# Substitutions at a nanobody interface with an aldolase/adducin domain protein

The target was a class II aldolase/adducin N-terminal domain-containing protein from Rhabditomorpha.

Target sequence: MEKDEGEGSGSECVIHTHSKSANFITQLIKSDTFEISHQEYIKGIYDPFSGKALKYSDTLTIPIIENMPSESQLLEPIRGVLENHPQAIAVLVRNHGLFVWGPTWESTKIMTECIDYLLELAIEMEKMSIPLVKEGGFEKEDNLSEKMRTLLFSDVASV

Starting nanobody, numbered sequentially: QVQLAESGGGLVQPGGSLRLSCSASGGFFGAFSMGWYRQAPGKQRELVASIGGVPDDSTNYADSVKGRFTISRDNVEKRVYLEMNNLKPEDTAVYYCNAKRVLLEYWGQGTQVTVSS

Modelled complex:
């Protein structure tokens, strides 16, 4: 179910959905954040600091908050997300759904669709024990990868 | 938490000019829609001018100030300005800086502008 709540007369739009994927992912992820990287649909998400789309290799981070008996009681927790995570463009609510915000209805709708796809994908990845976040640090990857190359091939050209 | 502080108010003769400044501290500034509101004695607070946050920086003005007032912002210095030209007695009010994003809304303390001969 898609519901427009608090659509501002200015530059702000909020979409709230009771997507099954959003609900289910919050039961699989025990931490207070959902993170995923190296997925093409991340490029549909805008960084509110720069106004530019995220890159394939960026980590999308979505805070997760506890559900409340009524949606009006979620206003203060969501305010807290906005204050403590100013780069966030969405929040997951455990066993409930997803809120997404952006500067226009069209961009917010696109981001909601991209996030919902990513959540559905993440559910399947979690079931298969595939890590959602790929390590981006070259030092860690270079250390391990270079050691393996040396052990297996004995020269640099084998990569 | 964003904190807003206005400056630049004062007494000016009709036809004169003033420049209001609003500085922001704390929190992220660039995504906030910024605005100037005013409240004359016995009246409701009204929007004077607004300017959108990143990526949209479009401006909007009350009809009573179009062509005379200009809003602008500097995201690096975290400031919003209101250039007020050809001031009239009816522009006399306390002017408030406002920052708004989704559920967040912050106000400054206000600065008095008085236009009289």
């Amino acid at each position: 179910m898609e519901k427009d709540e608090g659509e501002g007369s200015g530059s702000e739009c909020v979409i709230h959905t009771h997507s099954k994927s959003a609900n289910f992912i919050t039961q699989l992820i025990k931490s207070d954040t959902f993170e995923i990287s190296h997925q093409e649909y991340i490029k549909g998400i805008y960084d509110p600091f720069s106004g530019k789309a995220l890159k394939y290799s960026d980590t999308l981070t979505i805070p997760i908050i506890e559900n409340m008996p009524s949606e009006s009681q979620l206003l203060e927790p969501i305010r807290g997300v906005l204050e403590n995570h100013p780069q966030a463009i969405a929040v997951l609510v455990r066993n409930h759904g997803l809120f997404v915000w952006g500067p226009t209805w069209e961009s917010t709708k696109i981001m909601t669709e991209c996030i919902d796809y990513l959540l559905e994908l993440a559910i399947e990845m979690e079931k298969m024990s595939i890590p959602l976040v790929k390590e981006g640090g070259f030092e860690k990857e270079d250390n391990l990868s270079e050691k393996m190359r040396t052990l297996l091939f004995s020269d640099v050209a084998s990569v | 938490q964003v904190q807003l502080a206005e400056s630049g108010g004062g007494l000016v003769q009709p036809g004169g000019s003033l420049r209001l400044s609003c500085s922001a501290s704390g929190g992220f500034f660039g995504a906030f829609s910024m605005g100037w509101y005013r409240q004359a004695p016995g009246k409701q607070r009204e929007l004077v001018a607004s300017i959108g946050g990143v990526p949209d920086d479009s401006t909007n003005y009350a009809d009573s100030v179009k062509g005379r007032f200009t809003i602008s912002r500097d995201n690096v210095e975290k400031r919003v300005y209101l250039e007020m030209n050809n001031l009239k007695p009816e522009d006399t009010a306390v002017y408030y800086c406002n920052a708004k994003r989704v559920l967040l809304e912050y106000w400054g303390q206000g600065t008095q502008v008085t236009v009289s001969s």

All structures and binding outcomes were computed, and none rested on an affinity measurement.

## Valine 54 to tyrosine, valine 102 to tyrosine

In the starting template, Val54 in CDR2 grazed target residues Pro48 to Gly51, while Val102 in CDR3 met target Glu12, Leu82 and Trp101. The two tyrosines were predicted to improve binding, and this variant became the template. Tyr54 settled against target Phe49, Ser50 and Gly51, Tyr102 exchanged Glu12 for Val14, and binder Asp56 reached target Pro103. The rings probably filled space that valine left open.

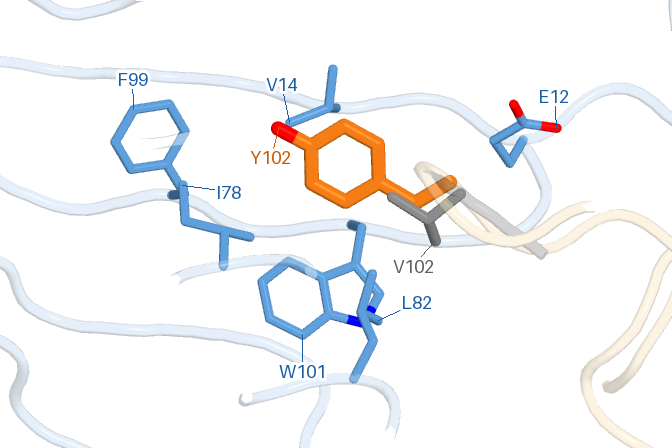
Valine 102 (gray) to tyrosine (orange), with target residues including Val14, Leu82 and Trp101 in blue. Here and below, any dashes link polar atoms that lie close in one sampled model; some don't hold up in repeat predictions, and the text doesn't count them.

## Tyrosine 54 to tryptophan, leucine 103 to valine, leucine 104 to serine

Binder Tyr54 lay on the target's Phe49 loop. In CDR3, Leu103 covered the target's helical Leu75, Ile78, Arg79 and Leu82, and Leu104 touched Arg79, Leu82 and Glu83. Predicted binding was far weaker. No reliable pose emerged, possibly because shortening both leucines removed too much hydrophobic surface.

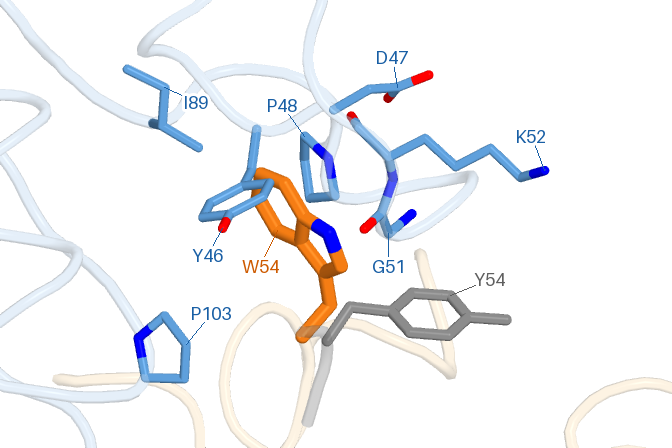
Tyrosine 54 to tryptophan, overlaid on the template pose near target Tyr46, Pro48 and Gly51.

## Alanine 31 to methionine, serine 58 to glutamine, leucine 103 to phenylalanine

Binder Ala31 in CDR1 touched target Pro48, Ser58 lacked a steady partner, and Leu103 lay against the helix, its backbone hydrogen-bonded to target Arg79. The variant was predicted to bind much worse and could not be placed confidently. Crowding was plausible, since all three side chains grew.

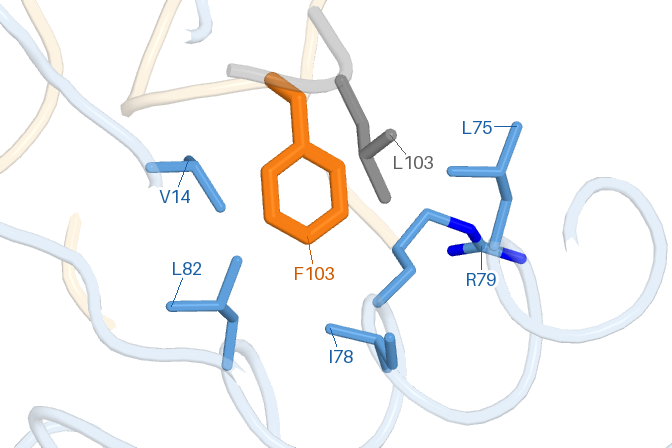
Leucine 103 to phenylalanine beside target Leu75, Ile78, Arg79 and Leu82.

## Leucine 103 to threonine, leucine 104 to arginine

Both binder leucines rested on target Arg79 and Leu82. Replacing them was expected to reduce affinity sharply. The pose was uncertain, but threonine would offer less nonpolar surface, and arginine might repel target Arg79.

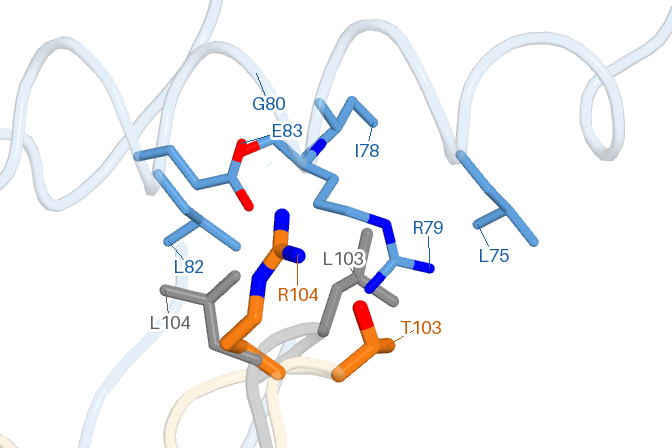
Leucine 103 to threonine and leucine 104 to arginine, overlaid on the template pose near target Arg79 and Leu82.

## Phenylalanine 28 to tyrosine, leucine 104 to proline

Phe28 in CDR1 contacted target Phe49 and Pro86, while binder Leu104 lay along the helix. These substitutions were predicted to impair binding severely, leaving no dependable pose. Proline may have distorted CDR3, or the added hydroxyl may have suited its nonpolar surroundings poorly.

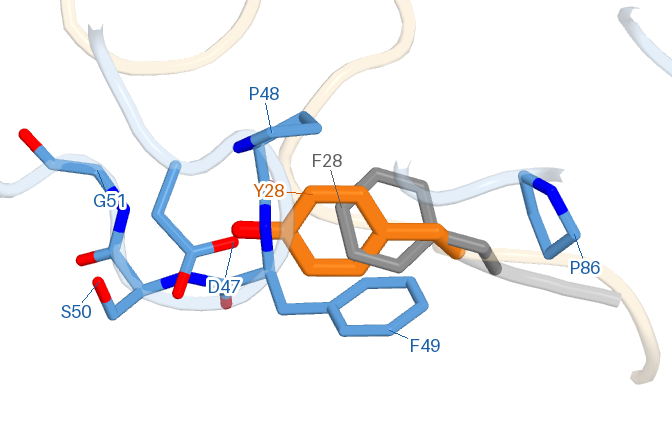
Phenylalanine 28 to tyrosine, overlaid on the template pose near target Phe49 and Pro86.

## Phenylalanine 28 to tyrosine, leucine 104 to glycine

Binder Phe28 again started against target Phe49 and Pro86, and Leu104 against Arg79, Leu82 and Glu83. Predicted binding was much weaker, and the pose unresolved. Glycine would forfeit leucine's packing, although the tyrosine shared with the previous variant could also have been responsible.

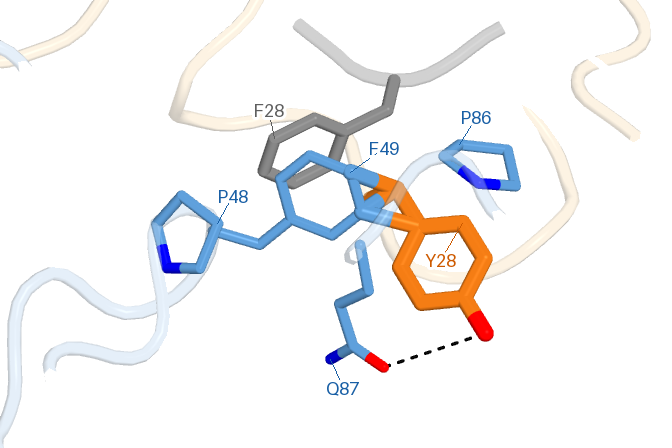
Phenylalanine 28 to tyrosine beside target Pro48, Phe49 and Pro86.

## Glycine 30 to leucine, glycine 52 to isoleucine

Gly30 in CDR1 only brushed target Pro48, and Gly52 in CDR2 had no stable contact. The variant was predicted to bind far better and became the template. Leu30 reached target Ser50, and Ile52 replaced binder Pro55 against target Pro103. Binder Ser33 gained a hydrogen bond to target Glu12, while Tyr54 moved from target Phe49 and Ser50 to Tyr46 and Pro48. Added packing and less flexible binder loops may both have contributed.

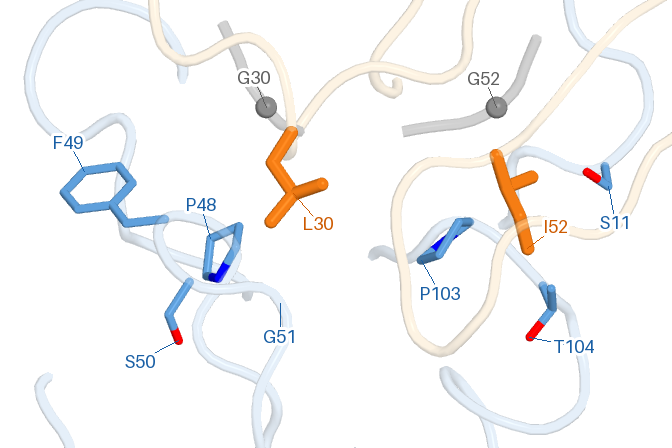
Glycine 30 to leucine and glycine 52 to isoleucine near target Ser50 and Pro103.

## Serine 33 to arginine, tyrosine 102 to serine

Ser33 in CDR1 hydrogen-bonded to target Glu12, and binder Tyr102 contacted target Val14, Ile78, Leu82 and Trp101. The pair was expected to reduce affinity. Arg33 bonded to the backbone of target Ser11 and Pro103, but Ser102 lost Val14 and Ile78, suggesting that the missing ring outweighed those bonds.

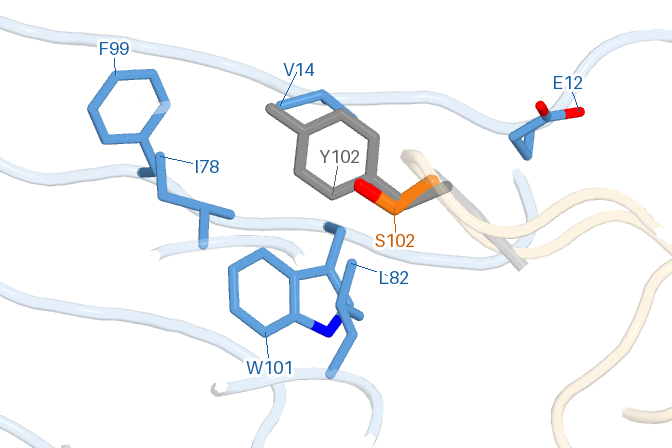
Tyrosine 102 to serine beside target Val14, Ile78, Leu82 and Trp101.

## Arginine 101 to glutamate, tyrosine 102 to methionine, leucine 104 to serine

Arg101 in CDR3 touched target Pro48 and hydrogen-bonded to the backbone of Pro86 and Ala88, while binder Tyr102 and Leu104 shared target Leu82. Predicted binding was far weaker. The nanobody adopted a different pose in which none of the new residues held a contact. Glutamate's inability to donate hydrogen bonds to backbone carbonyls was one likely factor.

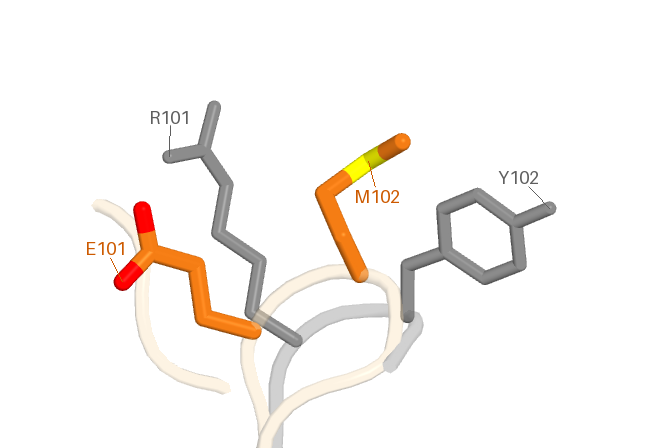
Arginine 101 to glutamate and tyrosine 102 to methionine, with the template overlaid on the new pose and no target residue nearby.

## Phenylalanine 28 to leucine, serine 33 to arginine, aspartate 57 to glycine

Binder Phe28 met target Phe49 and Pro86, Ser33 bonded to target Glu12, and Asp57 had no consistent partner. The combination was expected to enhance affinity and became the template. Leu28 kept both partners and added target Pro48, which binder Arg101 released. Arg33 touched target Gly10 and hydrogen-bonded to the backbone of Pro103. These CDR1 contacts may have supplied the gain, although Gly57, still without a partner, could have acted indirectly.

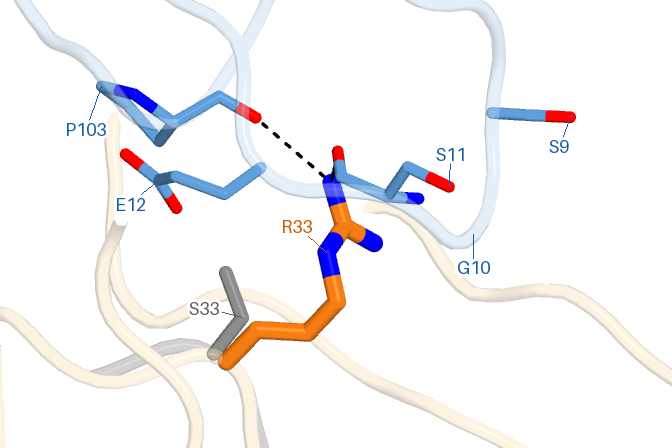
Serine 33 to arginine near target Gly10, Glu12 and Pro103.

## Tyrosine 102 to phenylalanine, leucine 103 to proline, leucine 104 to asparagine

Binder Tyr102 touched target Glu12, Val14, Leu82 and Trp101, and the leucines spanned the helix from Leu75 to Glu83. The variant was predicted to bind worse. Phe102 gained target Leu75 and Ile78 but lost Leu82, and binder Pro103 lost target Leu75. Asn104 traded target Leu82 and Glu83 for a hydrogen bond to Arg79, probably poor compensation for leucine's packing.

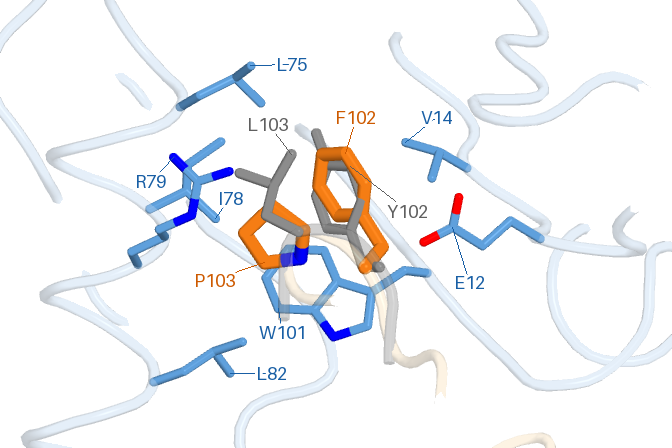
Tyrosine 102 to phenylalanine and leucine 103 to proline near target Leu75, Ile78 and Leu82.

## Tyrosine 54 to histidine, tyrosine 102 to tryptophan, leucine 103 to aspartate

Binder Tyr54 contacted target Tyr46, Pro48, Gly51 and Pro103, while Tyr102 and Leu103 covered the patch around target Leu82. The substitutions were predicted to impair binding greatly. No trustworthy pose was available, but burying aspartate among hydrophobic residues would probably be costly.

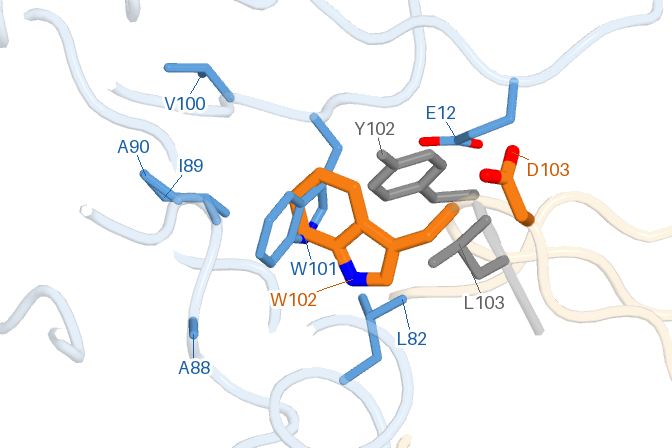
Tyrosine 102 to tryptophan and leucine 103 to aspartate, overlaid on the template pose near target Leu82 and Trp101.

## Arginine 33 to serine, tyrosine 54 to proline, tyrosine 102 to valine

Binder Arg33 and Tyr54 both engaged target Pro103, and Tyr102 lay against target Val14, Leu82 and Trp101. Predicted binding was much weaker. In a shifted pose, Val102 kept those partners, but Ser33 only skimmed target Gly10 and Pro54 made no lasting contact. Reduced packing on the target's loops was a likely cause.

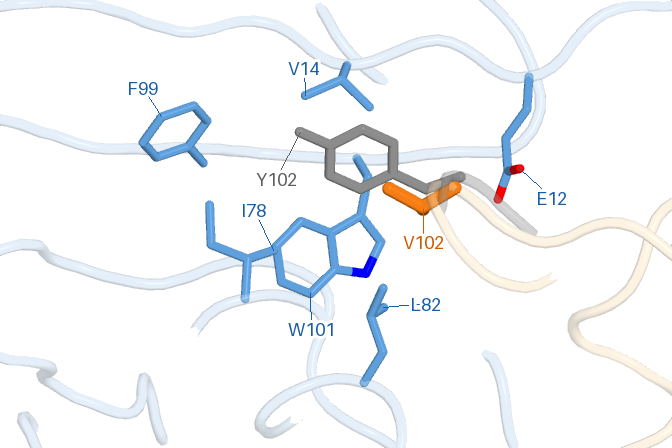
Tyrosine 102 to valine beside target Val14, Leu82 and Trp101.

## Arginine 33 to serine, tyrosine 102 to valine

Binder Arg33 bridged target Gly10 and Pro103, while Tyr102 met target Glu12, Val14, Leu82 and Trp101. Reverting both was expected to reduce affinity. Val102 retained the same partners, and Ser33 bonded to the backbone of target Gly10 but lost Pro103. The setback was smaller than in the preceding variant, which differed only by Pro54, implying that tyrosine served that position better.

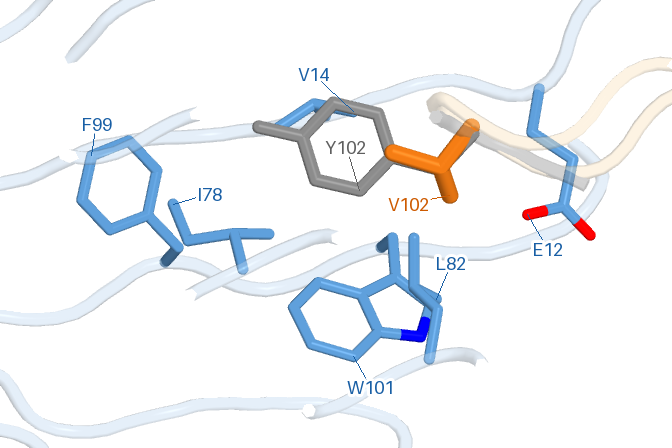
Tyrosine 102 to valine near target Glu12, Val14 and Trp101.

## Tyrosine 54 to asparagine, leucine 104 to aspartate

Binder Tyr54 spanned target Tyr46, Pro48, Gly51 and Pro103, and Leu104 touched target Leu82 and Glu83. This variant was predicted to bind far worse. Asn54 kept only Gly51, and Asp104 disengaged, perhaps repelled by Glu83. A new salt bridge between binder Arg33 and target Glu12 apparently could not compensate.

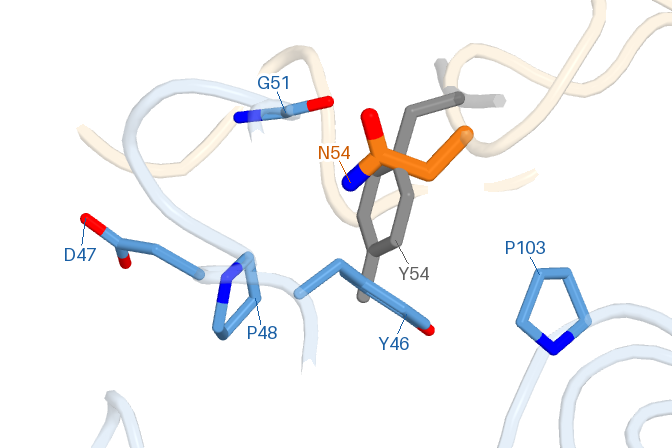
Tyrosine 54 to asparagine beside target Tyr46, Pro48, Gly51 and Pro103.

## Arginine 101 to valine, tyrosine 102 to leucine

Binder Arg101 bonded to the backbone of target Pro86 and Ala88 and, like Tyr102, touched target Leu82. The pair was predicted to impair binding substantially. Val101 lost those bonds, Leu102 lost target Val14, and binder Leu28 and Leu30 each shed a contact. Arginine's bonds may therefore have helped to position the wider interface.

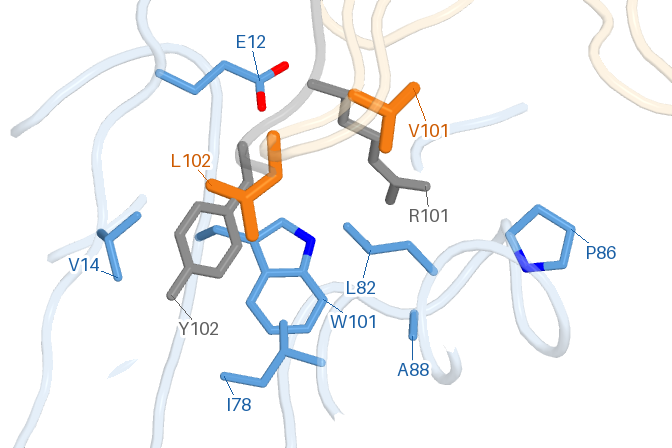
Arginine 101 to valine and tyrosine 102 to leucine near target Val14, Pro86 and Ala88.

## Arginine 33 to tyrosine, leucine 104 to isoleucine

Binder Arg33 engaged target Gly10 and Pro103, while Leu104 rested on target Leu82 and Glu83. Predicted binding was far weaker. Tyr33 lay against target Gly10 and Ser11 without the backbone bond, Ile104 lost Glu83, and binder Leu103 lost target Leu82. Both the missing bond and isoleucine's branching near the backbone could have mattered.

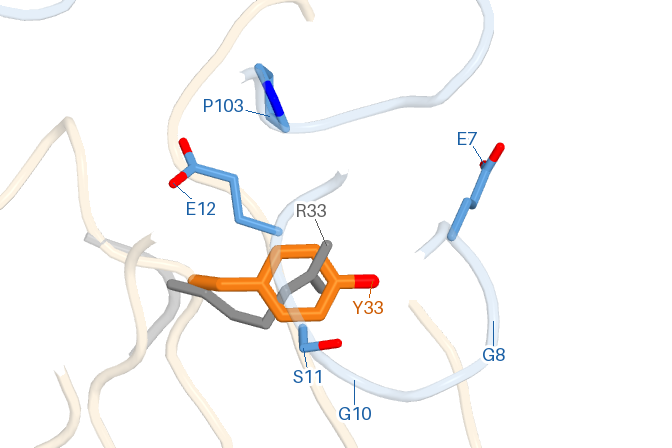
Arginine 33 to tyrosine near target Gly10, Ser11 and Pro103.

## The substitutions carried forward

The best design combined phenylalanine 28 to leucine, glycine 30 to leucine, serine 33 to arginine, glycine 52 to isoleucine, valine 54 to tyrosine, aspartate 57 to glycine and valine 102 to tyrosine. It had a confidently modelled interface and was predicted to bind far better than the starting nanobody.

Final sequence: QVQLAESGGGLVQPGGSLRLSCSASGGLFLAFRMGWYRQAPGKQRELVASIIGYPDGSTNYADSVKGRFTISRDNVEKRVYLEMNNLKPEDTAVYYCNAKRYLLEYWGQGTQVTVSS

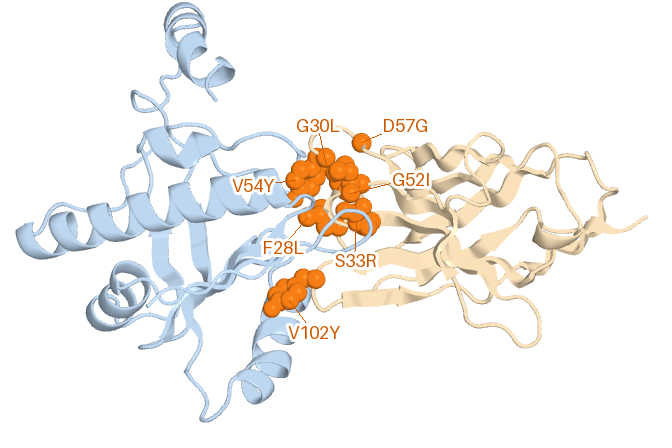
The final complex, with the target pale blue, the binder pale orange and substituted side chains as orange spheres.

No substitution was made alone, so preferences at individual positions remained inferences. In CDR3, the predictions favored arginine at 101 to bond with the backbone of target Pro86 and Ala88, tyrosine at 102 against target Val14, Leu82 and Trp101, and leucines at 103 and 104 along the helix. Against the target's loops, they favored aliphatic side chains at binder positions 28, 30 and 52, tyrosine at 54 and, more tentatively, arginine at 33.

The predictions disfavored variants that replaced binder Arg101 or either interface tyrosine. Every variant altering binder Leu103 or Leu104 was also predicted to bind worse, whether the replacement was polar, charged, proline, glycine or another hydrophobic residue, suggesting that the target's helix called for leucine's shape as well as its nonpolar surface.